Designing a small helical binder for FliJ

The target was FliJ from Aquabacterium sp., a protein of the bacterial flagellar export machinery. The site was a largely helical surface, with aromatic and aliphatic side chains bordered by charged ones.

Target sequence: MSEMTALKPLTTLLECAERERDDARTRFERARVAHQAATDQADALRAWRSEYAQRWQTQFQTGGSVEIVRCYQDFMSRLGQAIAEQDIAVERARNSLEAARSILQVREQRVGAVDQLIDRRRRETVQAENRREQKATDEQASRLLAARAAGNMPNFGMTGGDEHHTDFVSTTT

Starting binder, 83 residues: SDAEKKLDKIEKSIKKKMKEVEKAPKKGEPPEDIIKLFKELEKLFDELVDLLKKYKFDPKKVKRIIKLMKEVFEVVEELVRAQ

Predicted starting complex, target first:
């Protein structure tokens, strides 16, 4: 009988909980990277629009072909729409990241709970063993007292030495 | 993948356009040719945005392609200024 065998149902449960937590960690990291990628794309498009608008307002407000100015205006509108669409993608990625974070937190809490159950079972096993050892010691002391009261001279299996019994494992109970 | 091939094709088209625009004479370029360049670039931009909506790509690659397209627009702007 070993402590490892007695705890095996709980250690199996821990391994399962840890696999689920590790899977949730992987999903969380993928969602975090996807959110960052979507944000970086939105930032790139915004930087482009800002630079383009500034050049356009400075360069062409005093003159230029009407059709060329219209081409600039049409592209500004396309940039604006692309940014709006990318903002939707950023929001979707943020929501996925928040969902993955929540799942990971639950799985981490479950691992911790199973760890606590294992620790409790180990403490209970140690306490039960301590009680068994104390009872055996008390029973040995009672047999010695009974033998002394009956006048029996114990044959303790030691030649020449009669001092083998410990006085005195009276862990004061 | 099919999505990556489409993105590579767009990148190649942008690079080809850059070479075409760099060969254009800086002064004397007709306005209708500049308008055509803008419309061709707008079409490539629409194709790129459409692809980015549908698929996820390596962010470093997307950043490079966006920067490349910005650079082509800047050369076309230089052609406009030379008028």
């Amino acid at each position: 009988m070993s402590e490892m065998t007695a705890l095996k149902p709980l250690t199996t449960l821990l391994e399962c909980a840890e696999r689920e937590r590790d899977d949730a960690r992987t999903r969380f990291e993928r969602a975090r990277v996807a959110h960052q990628a979507a944000t970086d794309q939105a930032d790139a498009l915004r930087a482009w629009r800002s630079e383009y608008a500034q050049r356009w307002q400075t360069q062409f407000q005093t003159g230029g072909s009407v059709e060329i100015v219209r081409c600039y205006q049409d592209f500004m509108s396309r940039l604006g729409q692309a940014i709006a669409e990318q903002d939707i993608a950023v929001e979707r990625a943020r929501n996925s990241l928040e969902a993955a974070r929540s799942i990971l937190q639950v799985r981490e809490q479950r691992v911790g709970a199973v760890d606590q159950l294992i620790d409790r079972r180990r403490r209970e096993t140690v306490q039960a063993e301590n009680r068994r050892e104390q009872k055996a010691t008390d029973e040995q002391a009672s047999r010695l007292l009974a033998a002394r009261a009956a006048g029996n001279m114990p044959n303790f299996g030691m030649t020449g030495g009669d001092e083998h019994h410990t006085d005195f494992v009276s862990t004061t109970t | 993948s099919d999505a990556e091939k489409k993105l590579d094709k767009i990148e190649k088209s942008i690079k080809k356009k850059m070479k075409e625009v760099e060969k254009a004479p800086k002064k004397g370029e007709p306005p209708e040719d500049i308008i055509k360049l803008f419309k061709e670039l707008e079409k490539l931009f629409d194709e790129l945005v459409d692809l980015l909506k549908k698929y996820k790509f390596d962010p470093k690659k997307v950043k490079r392609i966006i920067k490349l397209m910005k650079e082509v627009f800047e050369v076309v702007e230089e052609l406009v200024r030379a008028q």

All structures and binding effects described here were computed, not measured. At the start, the binder's second helix lay along target C71, F75, R78 and A82, and its third faced target W48, Y52 and R55. Each step edited the best design so far, called the parent.

Step 1 changed V to L at position 49, in the second helix, and was expected to weaken the complex greatly. The valine had rested against target A82, whereas the variant could not be placed reliably. The longer side chain may have lacked room, and the edit was dropped.

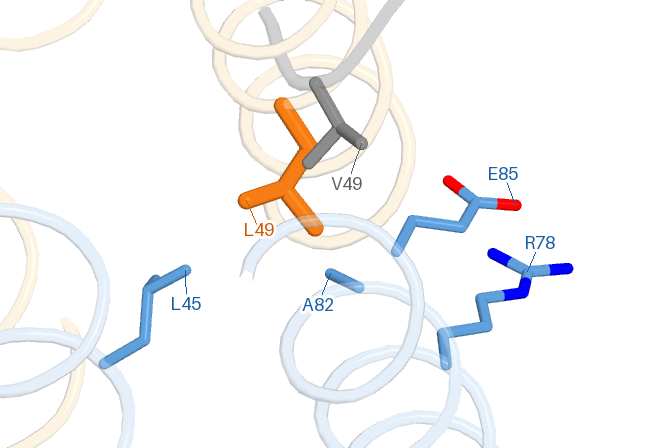
V to L at position 49 near target R78, A82 and E85, with the old side chain gray, the new one orange and target residues blue. Each close-up shows one of several predicted models, with close polar atoms joined by dashes; a bond that most other predictions lack is treated as absent in the text.

Step 2 made three edits in the third helix: K to F at position 70, F to L at position 73 and R to K at position 81. The variant was predicted to perform far worse than the parent. Binder K70 had formed a salt bridge with target E51, binder F73 had met target W48 and F75, and binder R81 had touched target Q59. With no dependable model of the new complex, the effects could not be separated.

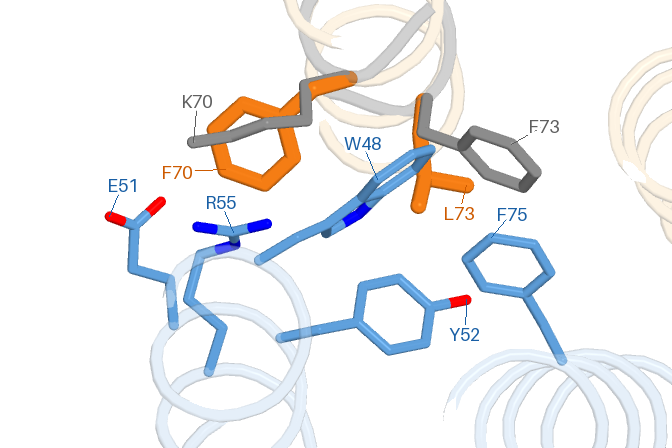
K to F at position 70 and F to L at position 73, overlaid on the parent's pose near target W48, E51 and F75.

Step 3, V to I at position 80 in the third helix, sharply weakened predicted binding. Isoleucine kept the valine's contact with target I68 and also reached target Y72, so the contacts did not explain the loss.

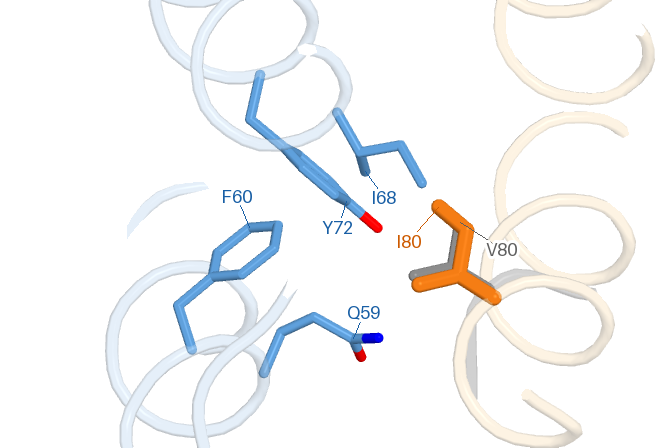
V to I at position 80, with target Q59, F60, I68 and Y72.

Step 4 made the edit of F to L at position 73 alone, and a much weaker complex was expected. Aromatic packing against target W48 and F75 was removed, and no convincing arrangement emerged. This edit could thus have sufficed for the loss in step 2.

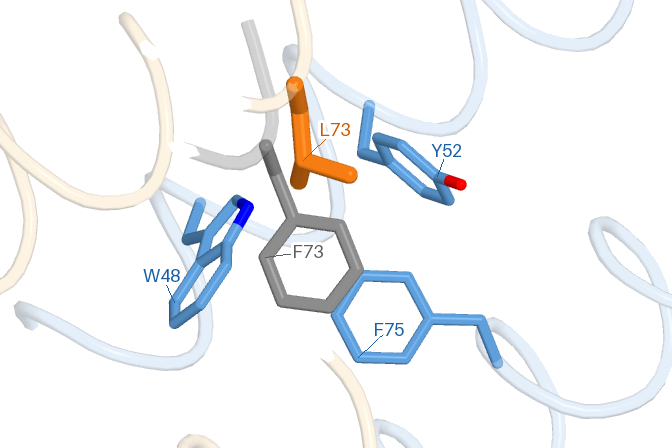
F to L at position 73, with target W48, Y52 and F75.

Step 5 changed E to I at position 42, in the second helix, and the modelled variant fared far worse than the parent. The glutamate had sat near the like charge of target D74, but had also touched target F75 and paired with target R78. Losing that salt bridge may have mattered in this parent, though the variant's placement was too uncertain to tell.

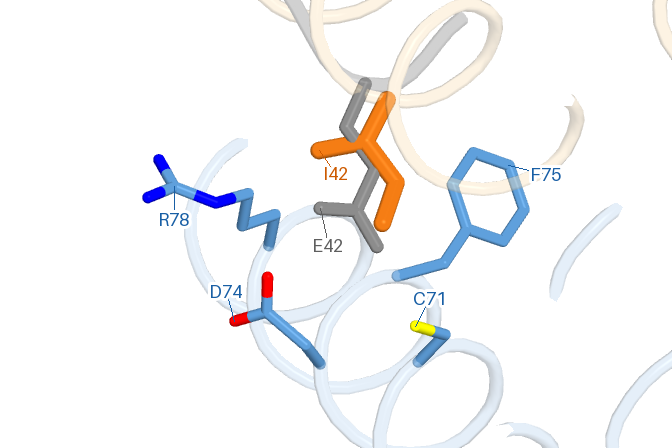
E to I at position 42, with target C71, D74, F75 and R78.

Step 6 combined K to V at position 70, F to R at position 73 and E to F at position 77, greatly weakening computed binding. These third-helix edits removed the salt bridges to target E51 and R55 and put a charge where a ring had met target W48 and F75. Any of them might explain why no clear binding mode appeared.

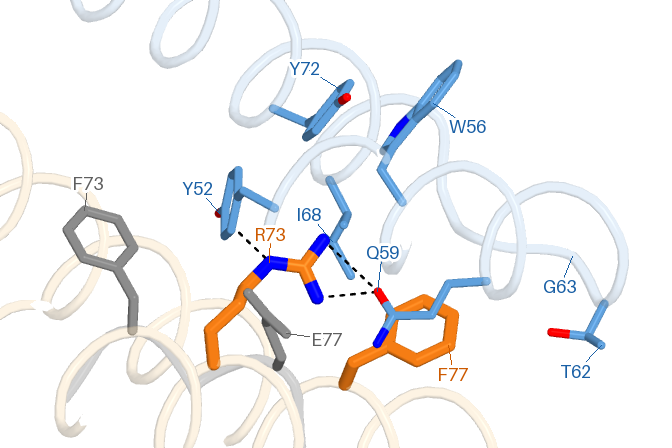
E to F at position 77 and F to R at position 73, with target Y52, W56, Q59 and Y72.

Step 7 changed K to E at position 43, F to A at position 45 and K to V at position 70. Together they were expected to weaken the complex severely. In the second helix, binder K43 had made no lasting contact, but F45 had nestled among target W48, F75, R78, L79 and A82. Removing that ring was a plausible cost, although it was not tested alone and the variant gave no trustworthy complex.

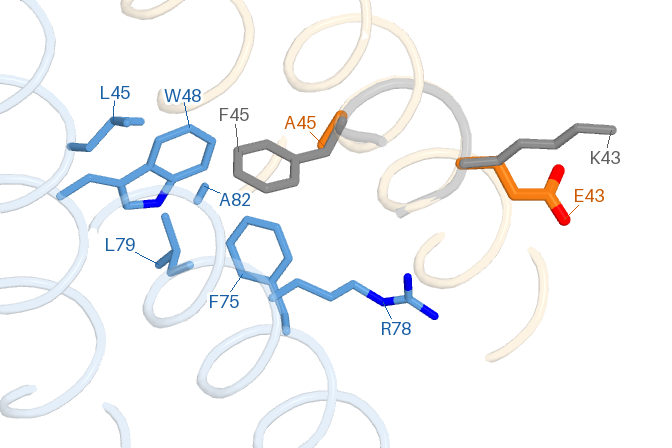
F to A at position 45 and K to E at position 43, overlaid on the parent's pose near target W48, F75 and L79.

Step 8 changed E to T at position 77, and predicted performance fell far below the parent's. The glutamate had lain against target Y52 and paired with target R55. Short, uncharged threonine could not supply that salt bridge, which may be why the binder found no definite placement.

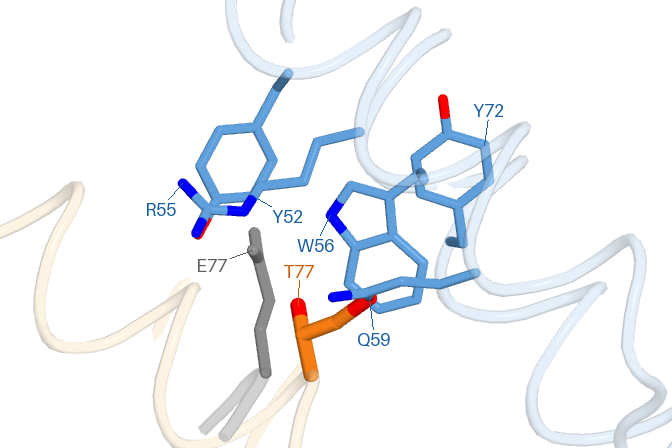
E to T at position 77, with target Y52, R55 and W56.

Step 9 brought together F to M at position 45, F to Y at position 73 and E to Y at position 74, and predicted binding dropped steeply. Replacing binder E74 removed a like charge near target E51, but the other edits altered the rings that had met target W48 and F75. The resulting model was too uncertain to assign a cause.

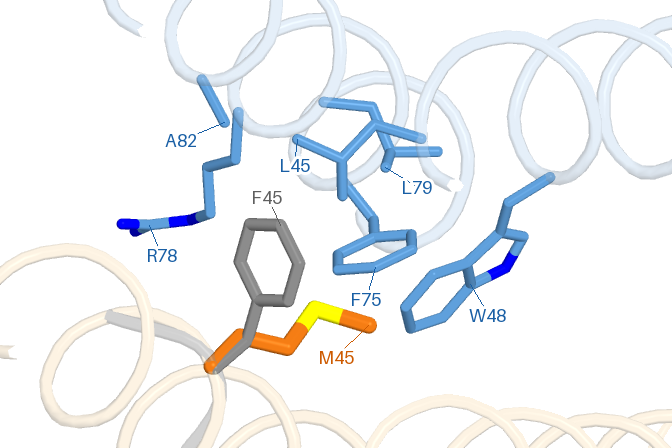
F to M at position 45, overlaid on the parent's pose near target W48, F75, R78 and L79.

Step 10 changed I to V at position 66, K to R at position 70 and E to S at position 74, all in the third helix. The complex was expected to be far weaker. Binder I66 and K70 had both leaned on target W48, and even conservative replacements may have disturbed that fit, although the new contacts could not be established. The starting design remained the parent.

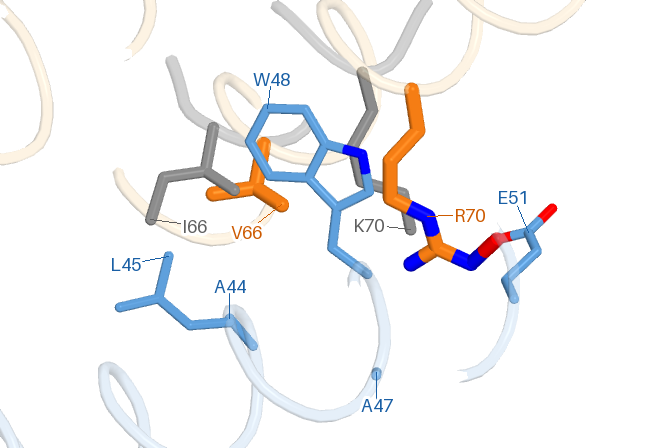
K to R at position 70 and I to V at position 66, with target L45, W48 and E51.

Step 11 changed F to A at position 73, and the variant was predicted to outperform the parent. Alanine still touched target W48 and F75 and also met target Y52. Elsewhere, binder L52 gained contact with target A82, E85 and Q86, while binder F45 and V49 left target A82 and binder K53 lost its salt bridge to target E85. A very small side chain may have let the helices settle differently, in a way that leucine had not allowed. This variant became the parent.

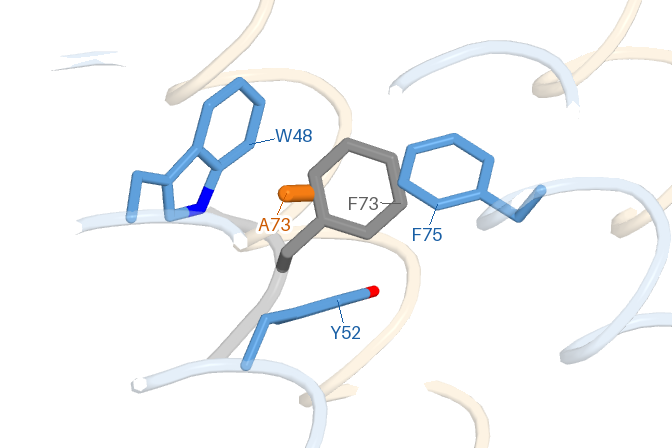
F to A at position 73, with target W48, Y52 and F75.

Step 12, V to A at position 49, greatly weakened modelled binding. Valine had only grazed target R78 and Q81 in the new parent, and alanine made no persistent contact. Binder F45 also lost target W48, and binder L52 lost target Q86. Taken with step 1, this suggested that valine was a suitable size to support neighbouring packing.

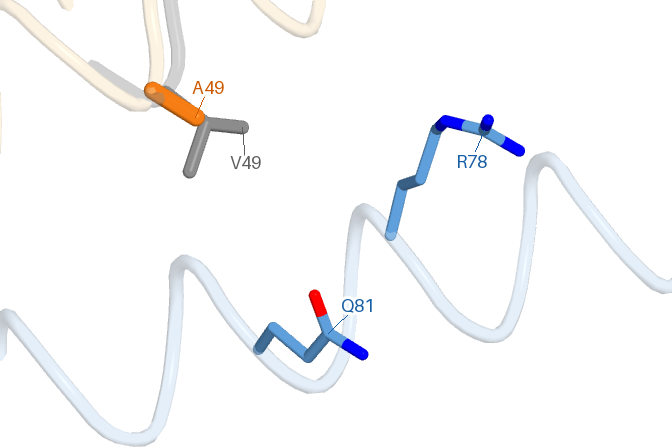
V to A at position 49, with target R78 and Q81.

Step 13 changed V to S at position 76, in the third helix, and was expected to give a far weaker complex. Valine had fitted against target W56 and F75, while the variant had no reliable bound arrangement. A small polar side chain was probably a poor partner for those rings.

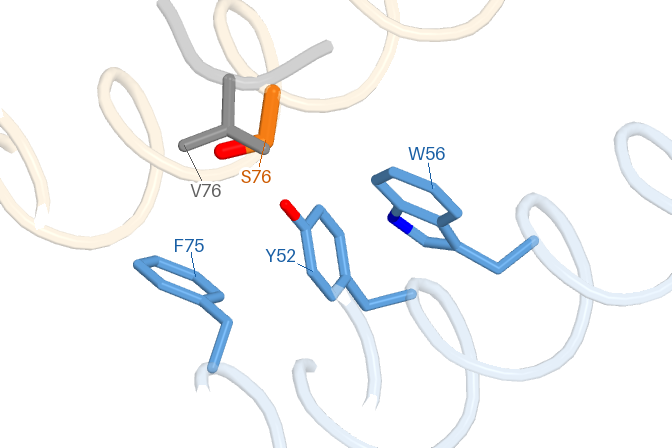
V to S at position 76, overlaid on the parent's pose near target Y52, W56 and F75.

Step 14 changed F to Y at position 38 and E to Q at position 42 in the second helix, and K to H at position 56 in the following loop. The variant performed far worse than the parent in the prediction. Binder Y38 kept target C71 but lost W56 and I68, while binder Q42 touched target F75 and R78. Binder H56 exchanged a salt bridge with target E85 for a hydrogen bond to target R92, and nearby binder L52 and F57 lost some packing. Either region could have been responsible.

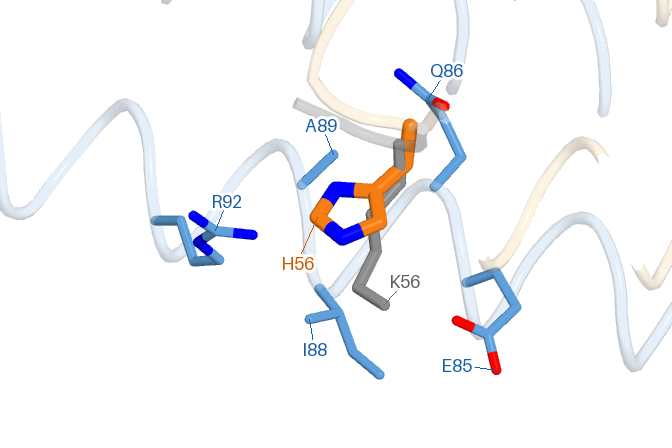
K to H at position 56, with target E85, A89 and R92.

Step 15 combined P to E at position 31 and E to I at position 42 in the second helix with F to Y at position 57 in the loop. Together they strengthened predicted binding. Binder E31 formed a hydrogen bond to target S65, where proline had made no stable contact. Binder I42 lay against target C71, F75 and R78, with no charge to repel target D74, and binder Y57 retained the contacts with target A89 and R92.

Elsewhere, binder F38 gained target Y72, binder K39 gained target C71, and binder A73 made a backbone hydrogen bond to target Y52. Binder F45 and M69 left target W48, and binder V72 left target F75. The same isoleucine had fared badly in step 5, so its effect apparently depended on alanine at position 73 or on the accompanying edits. All three edits were carried forward.

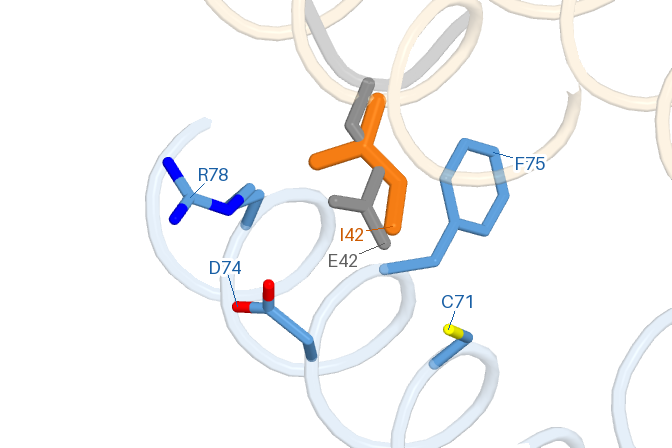
E to I at position 42, with target C71, D74, F75 and R78.

Step 16 changed F to K at position 45, K to Y at position 63 and A to V at position 73, and was expected to weaken the complex greatly. Binder K45 lost the ring's packing against target F75, R78 and L79. Binder V73 lost contact with target W48 and the backbone hydrogen bond to target Y52. Position 63, in the third helix, only brushed target Q41 before and after, making the other two edits the likelier causes.

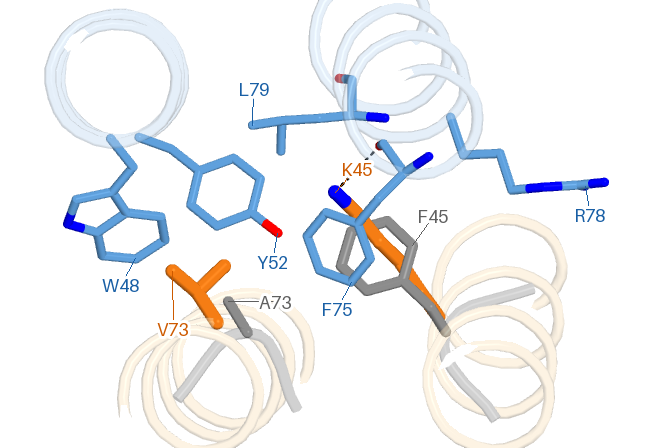
A to V at position 73 and F to K at position 45, with target W48, Y52, F75, R78 and L79.

Step 17 changed K to R at position 56, and the variant was predicted to do worse than the parent. Arginine preserved the salt bridge to target E85 and the contact with target I88, and added target A89. Binder M69 regained target W48, while binder V80 moved from target I68 to Q59. These contacts offered no clear explanation.

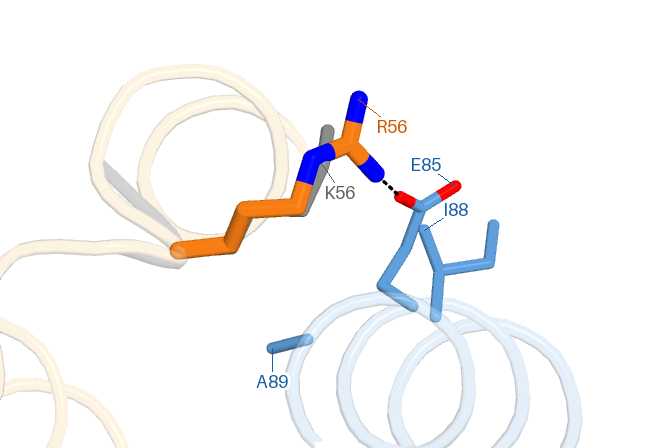
K to R at position 56, with target E85, I88 and A89.

Step 18, E to A at position 31, weakened computed binding. The hydrogen bond to target S65 disappeared, as did the contacts of binder M69 with target A82 and binder V80 with target I68. New contacts with target W48, Q41 and Q86 apparently did not compensate. This single edit suggested that the glutamate contributed, perhaps by anchoring one end of the interface.

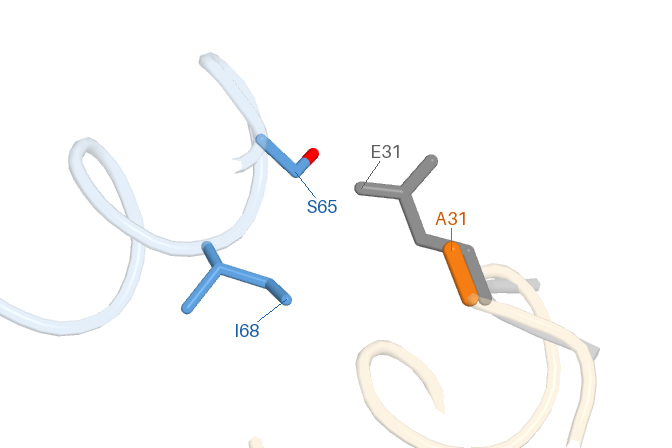
E to A at position 31, with target S65 and I68.

The best design was that of step 15, predicted to bind far better than the start. It carried P to E at position 31, E to I at position 42, F to Y at position 57 and F to A at position 73.

Final sequence: SDAEKKLDKIEKSIKKKMKEVEKAPKKGEPEEDIIKLFKELIKLFDELVDLLKKYKYDPKKVKRIIKLMKEVAEVVEELVRAQ

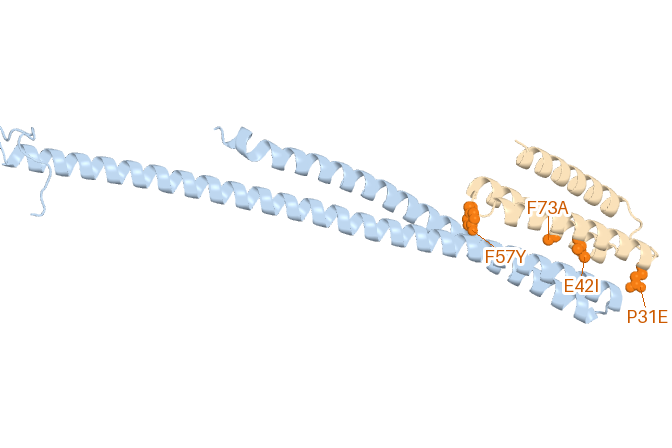
The whole final complex, with the target pale blue, the binder pale orange and side chains that differ from the start as orange spheres.

Against this target, the predictions favored a nonpolar centre, with binder F38, I42, F45 and V76 covering the patch around target W56, C71, F75 and L79. Isoleucine at position 42 was favored only in company with the other retained edits. Size mattered as well: alanine was preferred at binder position 73, facing target W48, Y52 and F75, and valine at positions 49 and 80. Around this centre, the favored design paired binder E31 with target S65, binder D46 with target R78, binder K56 with target E85 and binder E77 with target R55, while binder L52 and Y57 extended the packing from target A82 to R92.

The predictions argued against leucine at binder position 73, leucine or alanine at 49, serine at 76, threonine at 77 and alanine at 31, and against every tested combination that replaced binder F45. They also disfavored isoleucine at 80 and arginine at 56, even though each was a conservative edit whose side chain touched more of the target.